# Shaping a minibinder against a cupredoxin-like protein

The binder covered a methionine-rich helix on the target, the acidic loop that follows it, and part of a hydrophobic stretch near the N-terminus. The target was a putative cupredoxin-like copper-binding protein from Burkholderiaceae, and the binder was a 70-residue miniprotein built from strands and a helix.

Target sequence: MFKSTLAAAGLLLALVTSTALAHGNDETLSVGKPAHAKDATRTVTVTMLDSMRFEPPTIAVKKDETIRFVVKNAGNVRHEMTLGSKQELKEHADMMRAMPDMMDHDANSVTVEPGQTGDLTWRFSHAGVVDFACLQPGHFEAGMKGTVTVK

Starting binder sequence: MEEIELEGEEYVIVYKPDVGKYELRVAKSKRTGKFAVVVYTKDGEVVYKDLRNISFMGLHALMRRLRAEQ

The predicted pose of the binder on its target:
């Protein structure tokens, strides 16, 4: 049990101590939410390259569409496809550099070993631009990012 | 190198993200390598801590909630 003077903001921050916070399951990001592959209306193949690029780098979807991404690693190093806002992706990349030993378990991400294929299914609930990136150390800074345009 | 003691164990502060009116510190245990978080008011009062080895997803969620609580 964490001890502090509980006087001030205890009620709202006490709710923050729940198990759901610590594990991140069922979290809705600013850019949409995870979905099941069976609910996808179409599939999009994304190839990750050791040139620090996604192919295609830009994907168009409709608002409220559920997309199954089939994510192929055509390279010889580990890559990932992580969805987020520009701020969320930058912060996650900063965190990975600062704390490389911290556990990473995200519903908005798929990490794919060399030569393998993974998948990630997402519902795009807000019109606008959703960014995606590889957050393996150094890859984001090398330009390994793309966009999903949601109309 | 900034260090703090939490419940009798020594930690090194490794990350201090901007979360608005609160001061969030992410710390790594010198003994176990496990990650803890502590949240302070600007006046230095501890209002939250979690020593259960927080993950990236847990940290993102905490930061989001702290930023929303302005």
């Amino acid at each position: 049990m964490f001890k502090s003077t509980l006087a001030a903001a205890g009620l709202l921050l006490a709710l923050v101590t729940s198990t759901a916070l610590a594990h991140g399951n069922d979290e809705t990001l600013s850019v949409g939410k995870p979905a099941h592959a069976k609910d996808a209306t179409r599939t999009v193949t994304v190839t990750m390259l050791d040139s620090m690029r996604f192919e295609p780098p830009t994907i168009a979807v409709k608002k409220d569409e559920t997309i199954r991404f089939v994510v192929k690693n055509a390279g010889n190093v580990r890559h990932e496809m992580t969805l987020g806002s520009k701020q969320e992706l930058k912060e996650h990349a900063d965190m990975m550099r600062a704390m490389p030993d911290m556990m990473d378990h995200d519903a908005n991400s798929v990490t794919v070993e060399p030569g393998q294929t993974g998948d990630l299914t997402w519902r795009f609930s807000h019109a606008g631009v959703v960014d995606f990136a590889c957050l393996q150390p150094g890859h984001f800074e090398a330009g390994m990012k793309g966009t999903v345009t949601v109309k | 190198m900034e260090e703090i003691e939490l419940e009798g164990e020594e930690y090194v502060i490794v990350y201090k993200p901007d979360v608005g009116k609160y001061e969030l510190r992410v710390a790594k245990s010198k003994r176990t390598g496990k990650f803890a978080v502590v949240v302070y008011t600007k006046d230095g009062e501890v209002v939250y801590k979690d020593l259960r080895n927080i993950s990236f997803m847990g940290l993102h969620a905490l930061m989001r909630r702290l930023r929303a609580e302005q």

All structures and binding effects described here were computed rather than measured, and remain predictions however plausible they seem. Each variant was made from the best design so far and compared with it, and its changes were carried forward only if it came out ahead.

## The helix-facing surface and the binder's loops

The first variant was p.Phe35Arg + p.Lys49Glu + p.His60Ala. Binder Phe35 had rested against target Met99, Asp101 and Met102, His60 had met target Glu91 and Met95 while hydrogen-bonding to His92, and Lys49 had no lasting partner. The variant underperformed in silico. Arg35 kept Met102 and formed a salt bridge with target Asp104, but Ala60 only grazed the surface. The new charge pair probably could not replace the packing of the lost rings.

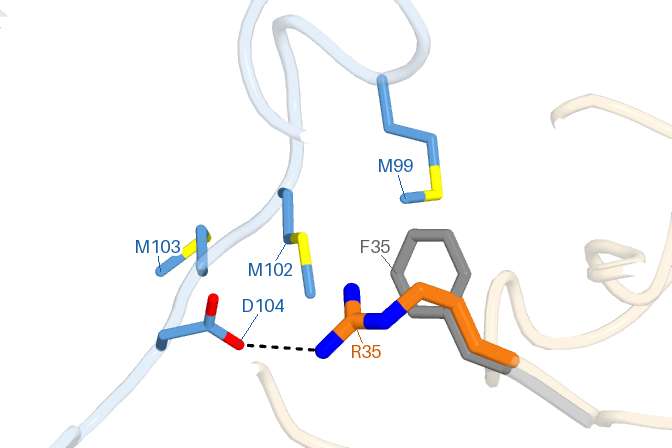
The p.Phe35Arg site with target Met99, Met102 and Asp104 in blue, the old side chain in gray and the new in orange, the old binder overlaid on the new pose. These views use one predicted model apiece and draw its polar contacts as dashes; only those that persist from model to model count as bonds in the text.

In p.Ile54Pro, the change fell on a binder loop residue that had only brushed target Met102. The modelled interaction got stronger, and Pro54 was kept. The binder shifted, bringing Pro54 and Val37 against target Ala22, Tyr48 into a hydrogen bond with that alanine's backbone, and Arg52 against target His23. Proline restricts backbone motion and may have favored this loop arrangement.

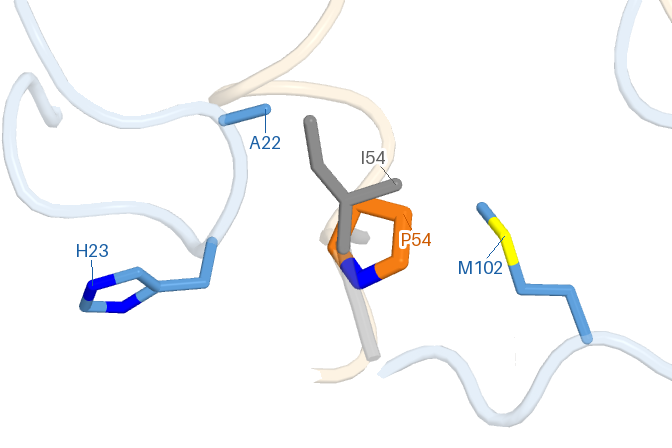
The p.Ile54Pro site with target Ala22, His23 and Met102, the old binder overlaid on the new pose.

Binder Val46, in glancing contact with target Leu11, was replaced in p.Val46Met. The prediction was essentially unchanged. Met46 found no stable partner, and binder Val37 and Tyr48 let go of target Ala22, suggesting that those contacts mattered little.

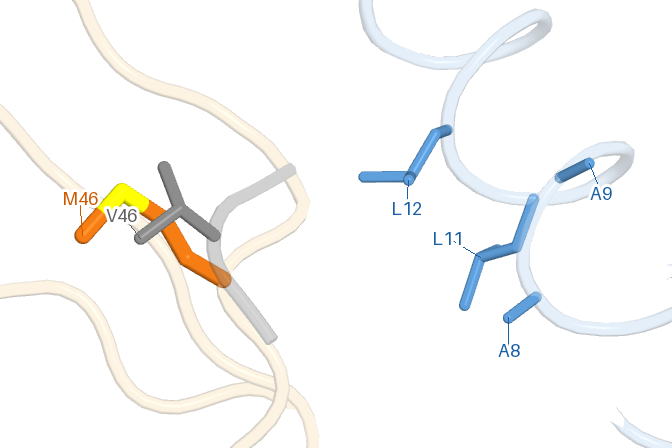
The p.Val46Met site with target Ala8, Ala9, Leu11 and Leu12.

Before p.Lys49Trp + p.Gly58Thr + p.Arg67Tyr, binder Lys49 had skimmed target Leu12, Gly58 had lain near target Leu21 through Gly24, and Arg67 had formed a salt bridge with target Glu91. This variant was a poorer predicted binder. None of the new side chains gained a firm hold, the bridge disappeared, and contacts with target Ala22 and His23 were lost. Removing a positive charge opposite Glu91 was one plausible cause.

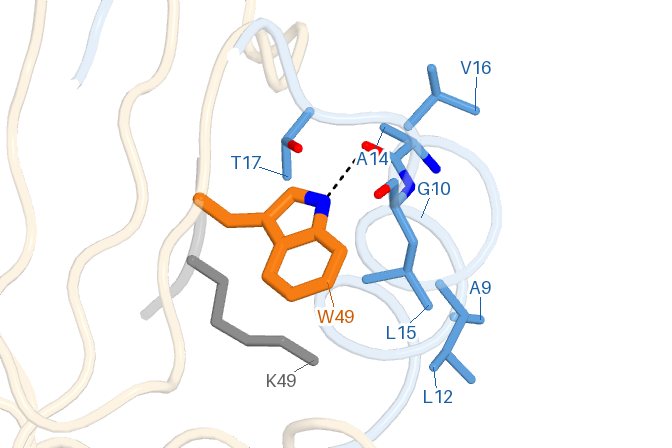
The p.Lys49Trp site with target Leu12, Leu15 and Val16.

The variant p.Val46Phe + p.Asn53Ala + p.Met63Lys altered binder residues that had grazed target Leu11 and His23, respectively, along with Met63, which lay against target Met95. It came out about level in the prediction. Lys63 paired with target Glu91, Phe46 had no lasting contact, and Ala53 still grazed His23. The salt bridge may simply have offset the lost hydrophobic packing.

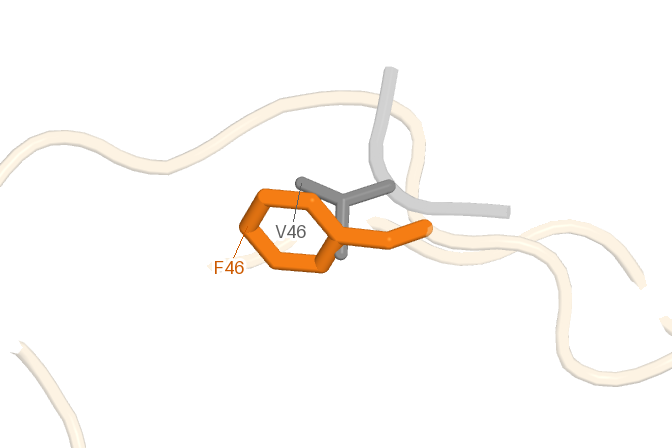
The p.Val46Phe site, the old binder overlaid on the new pose.

## Around the start of the binder's helix

With p.Pro54Ile + p.Phe56Ala + p.Met57Leu, the proline beside target Ala22 reverted and two helix residues changed. Binder Phe56 had nestled among target His92, Met95, Met96 and Met102, while Met57 had reached a pocket including target Leu29, Pro34, Ala107 and Trp122. The variant came out far behind in the prediction. Ala56 lost Met95 and Met96, and Leu57 held only target Asp106. Alanine was probably too small and branched leucine poorly shaped for the pocket, though undoing the proline may also have contributed.

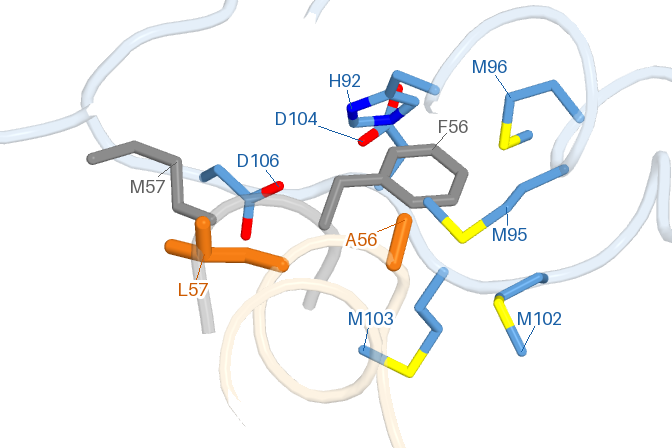
The p.Phe56Ala + p.Met57Leu sites with target His92, Met95, Met96, Met102 and Asp106.

Binder Arg52 had leaned on target His23 and hydrogen-bonded to it before p.Arg52Lys. The modelled interaction got weaker. Lys52 made no persistent contact, and the binder slipped away from target Ala22. Since the charge was preserved, arginine's flat, hydrogen-bonding guanidinium group was probably what counted.

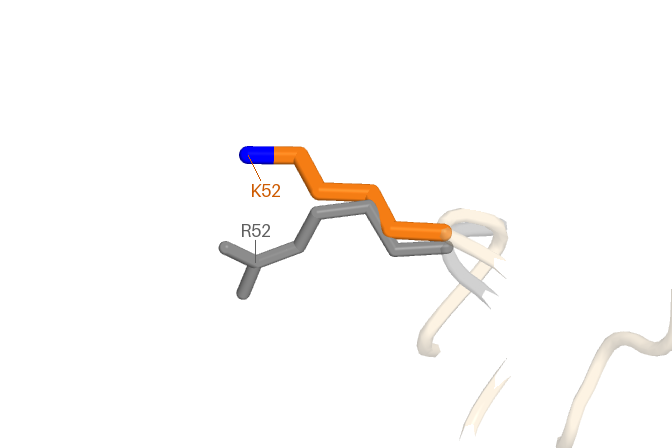
The p.Arg52Lys site, the old binder overlaid on the new pose.

The change p.Phe35Tyr added a hydroxyl to the binder ring facing target Met99, Asp101 and Met102. Predicted binding stayed about the same. Tyr35 retained those partners, suggesting that the ring did the work and the hydroxyl was merely tolerated.

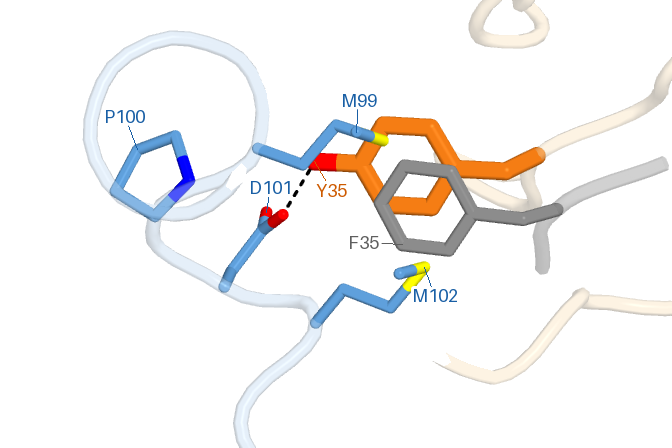
The p.Phe35Tyr site with target Met99, Pro100, Asp101 and Met102.

## Along the target's helix

In p.Val37Ala + p.Leu51Ile + p.His60Gln, binder Val37 had touched target Ala22, Leu51 had no regular partner, and His60 had lain along the target helix, hydrogen-bonded to His92. The variant outperformed the best design so far in silico, and all three changes were kept. Gln60 hydrogen-bonded to target Glu91 and the Glu88 backbone while still contacting Leu29 and Met95. Ala37 and Ile51 made no lasting contacts, so the flexible amide was the likeliest contributor, although it was not tested alone.

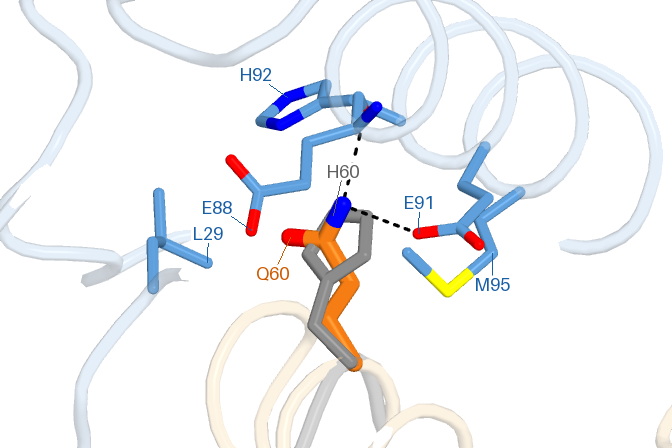
The p.His60Gln site with target Leu29, Glu88, Glu91, His92 and Met95.

Next, p.Phe56Met + p.Gln60Ala + p.Met63Ile replaced the binder ring among the target methionines, that hydrogen-bonding glutamine, and the methionine against target Glu91 and Met95. It was a much poorer predicted binder. Met56 kept the methionines but lost target His92 and Asp106, Ala60 lost the hydrogen bonds, and Ile63 held only Glu91. Loosening several neighboring helix contacts at once probably explained the size of the drop.

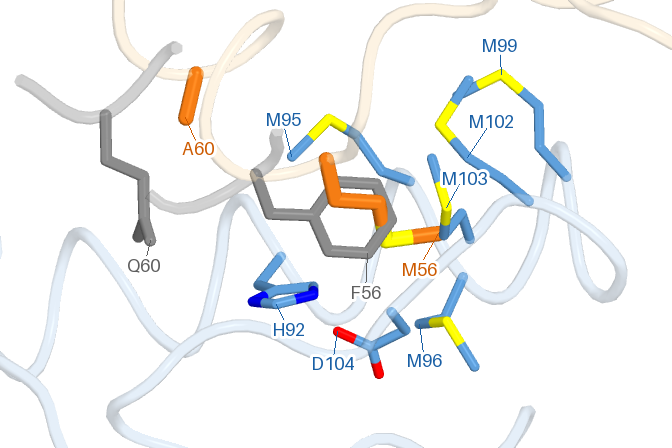
The p.Phe56Met + p.Gln60Ala sites with target His92, Met95, Met96 and Met102.

On the binder's strands, p.Glu3Tyr + p.Ile4Gln + p.Tyr15Lys changed two residues without stable target contacts, plus Tyr15, which had covered target Asp94, Met95, Ala98 and Met99. The modelled interaction got far weaker. Lys15 only skimmed Met99, and the other two remained unengaged. A slender, charged side chain seemed a poor replacement for a ring on this largely nonpolar patch.

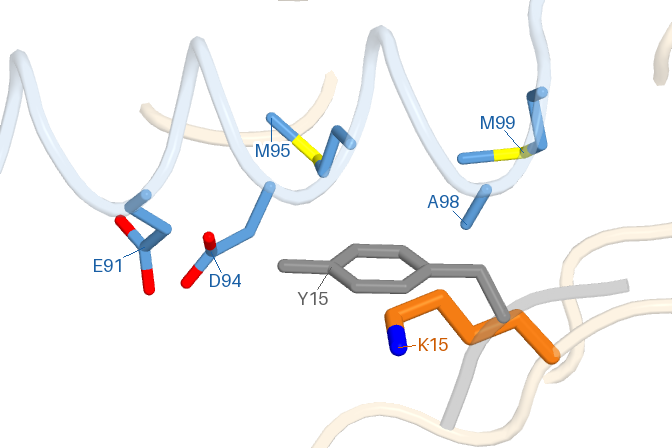
The p.Tyr15Lys site with target Asp94, Met95, Ala98 and Met99.

The single change p.Met63Arg returned to the binder methionine beside target Glu91 and Met95. It made no appreciable difference in silico. Arg63 formed a salt bridge with Glu91 but gave up Met95, apparently an even trade, as with lysine earlier.

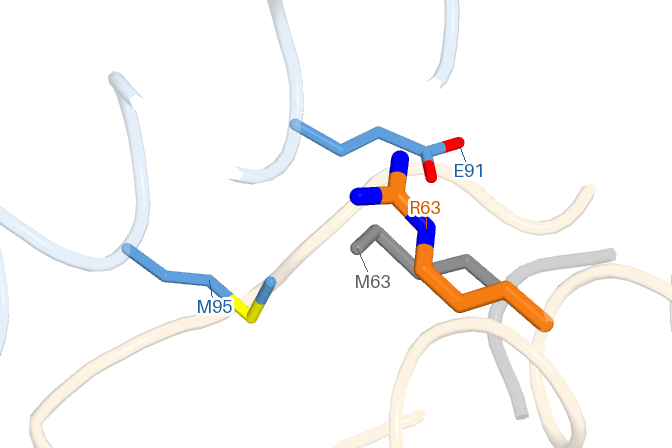
The p.Met63Arg site with target Glu91 and Met95.

Before p.Glu5Asn + p.Tyr15Met + p.Arg64Lys, binder Glu5 had no stable partner, Tyr15 covered its patch around target Met99, and Arg64 hydrogen-bonded to target Thr28 and touched Leu29. The variant underperformed by a wide margin in silico. Met15 kept target Asp94, Met95 and Ala98 but missed Met99, while Lys64 lost the Thr28 hydrogen bonds. Either loss could have mattered.

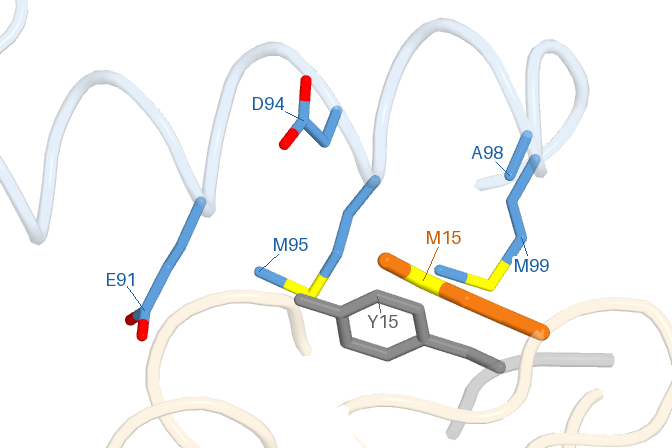
The p.Tyr15Met site with target Asp94, Met95, Ala98 and Met99.

## The target's loop pocket and N-terminal stretch

The change p.Met57Glu put an acid where the binder's methionine had reached target Leu29, Pro34, Trp122 and their neighbors. It fell far behind in the prediction. Glu57 kept the backbone hydrogen bond to target Asp106 but lost the rest of the pocket, and its charge sat near that aspartate's. Repulsion and the cost of burying a carboxylate were likely reasons.

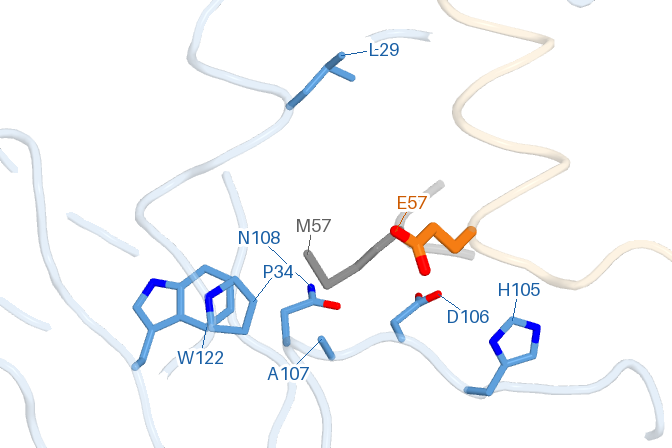
The p.Met57Glu site with target Leu29, Pro34, Asp106 and Trp122.

In p.Lys49Pro + p.Leu62Ile + p.Met63Arg, binder Lys49 had no lasting partner, Leu62 had grazed target Leu21, and Met63 had contacted target Glu91 and Met95. This was a better predicted binder, and its changes were carried forward. In the shifted complex, Pro49 rested on target Leu15, Arg63 paired with Glu91, and Ile62 was unengaged. Because Arg63 alone had been neutral, the gain probably involved the other changes, perhaps through proline's nonpolar contact and stiffer loop.

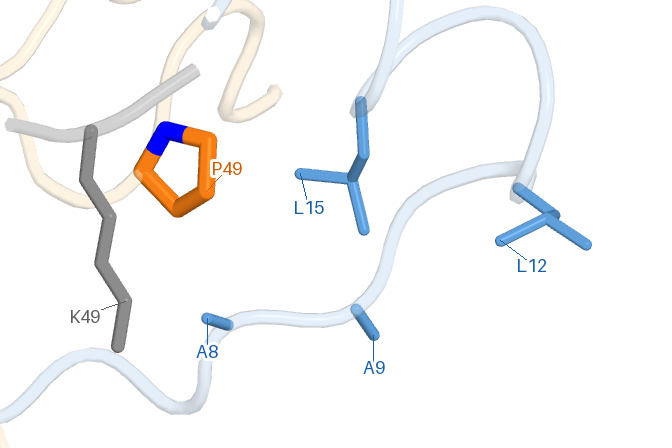
The p.Lys49Pro site with target Ala8, Ala9, Leu12 and Leu15.

## The aromatic face over the methionines

With p.Tyr15Trp, a larger ring replaced the binder tyrosine on target Met95, Ala98 and Met99. The variant came out behind in the prediction. Trp15 had the same partners, so local contacts did not explain the result. Elsewhere, binder Arg63 and Arg65 lost packing against target Glu91 and Leu21, respectively.

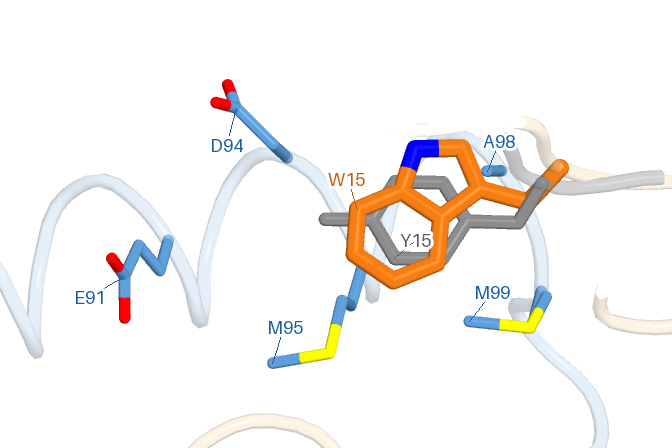
The p.Tyr15Trp site with target Met95, Ala98 and Met99.

The combination p.Phe35Arg + p.Phe56Ala + p.Arg67Glu replaced both binder rings adjoining target Met102 and reversed the charge paired with target Glu91. The modelled interaction became much weaker. No reliable arrangement of the complex emerged, so new contacts could not be assigned. Lost aromatic packing and charge repulsion were plausible causes.

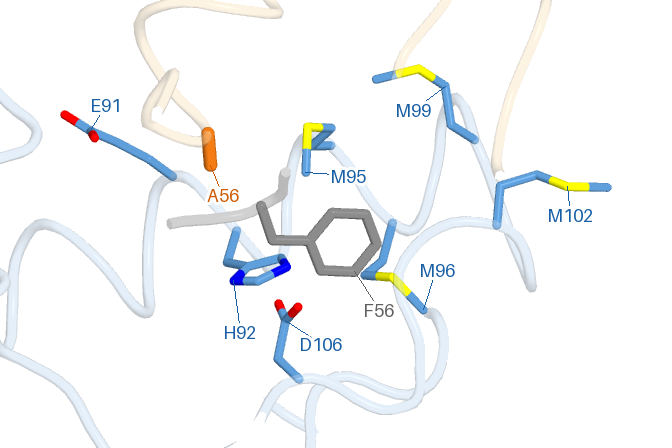
The p.Phe56Ala site with target His92, Met95, Met96 and Met102.

Before p.Glu3Asp + p.Tyr15Val + p.Tyr48His, binder Glu3 had shared a backbone hydrogen bond with target Ser4, Tyr15 had spanned target Met95, Ala98 and Met99, and Tyr48 had touched target Ser18. The variant greatly underperformed in silico. Val15 reached only Met99, while Asp3 and His48 disengaged. Valine was probably too short for the patch, although the other losses could have added to the effect.

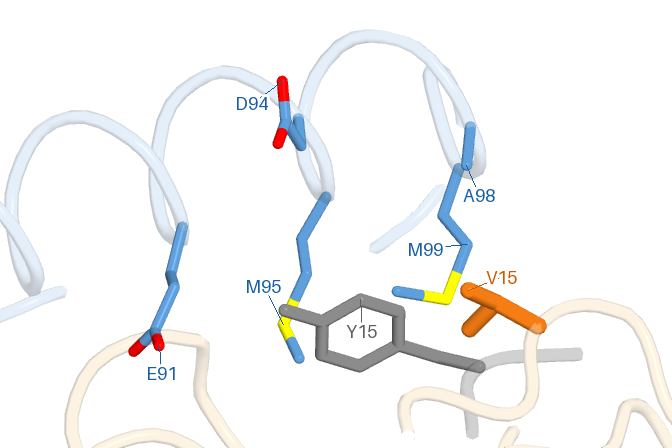
The p.Tyr15Val site with target Met95, Ala98 and Met99.

In p.Phe35Leu + p.Asp50Gln + p.Ile51Asn, binder Phe35 had covered target Met99, Asp101 and Met102, Asp50 had no regular partner, and Ile51 had settled against target Ala22. The result was a far poorer predicted binder. Leu35 retained only Met102, neither Gln50 nor Asn51 held the target, and binder Gln60 lost its hydrogen bond to target Glu91. A smaller side chain at 35 and a polar one at 51 may both have loosened the fit.

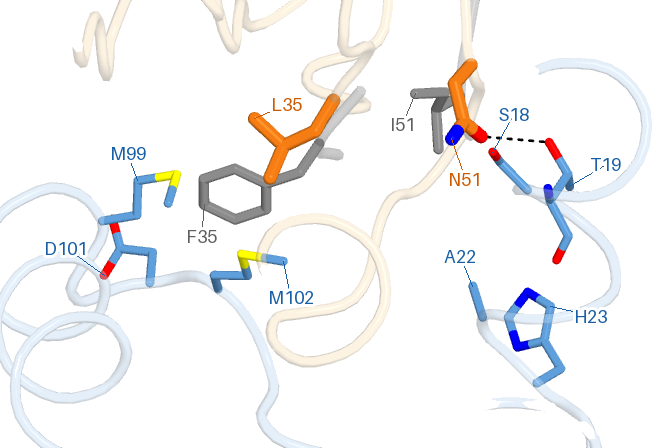
The p.Phe35Leu + p.Ile51Asn sites with target Ala22, Met99, Asp101 and Met102.

## The whole interface

The overall best design carried p.Val37Ala + p.Lys49Pro + p.Leu51Ile + p.Ile54Pro + p.His60Gln + p.Leu62Ile + p.Met63Arg. It came out far ahead of the starting design in the prediction, with a confidently modelled interface.

Final binder sequence: MEEIELEGEEYVIVYKPDVGKYELRVAKSKRTGKFAAVVYTKDGEVVYPDIRNPSFMGLQAIRRRLRAEQ

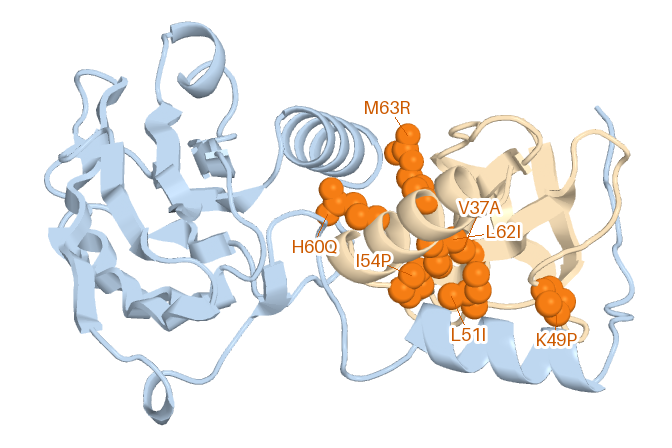
The final complex, with the target in pale blue, the binder in pale orange and side chains that differ from the start as orange spheres.

The predictions favored aromatic binder side chains over the target's methionines: tyrosine at 15, phenylalanine or tyrosine at 35, and phenylalanine at 56. Beside them, they favored a flexible, uncharged methionine at 57, reaching toward target Pro34 and Trp122. Around this center, binder Gln60, Arg63 and Arg67 engaged target Glu91, and binder Arg64 hydrogen-bonded to target Thr28. In the binder's loops, proline at 54 and arginine at 52 were supported by single changes, and proline at 49 only in combination.

The predictions disfavored an acid at binder position 57, tryptophan at 15 and lysine at 52, each tested alone. Every combination that removed a ring at 15, 35 or 56, or cut position 60 down to alanine, also fell behind. Added salt bridges gave no clear predicted gain by themselves, so the favored approach was to preserve the hydrophobic center while adjusting the loops and hydrogen bonds around it.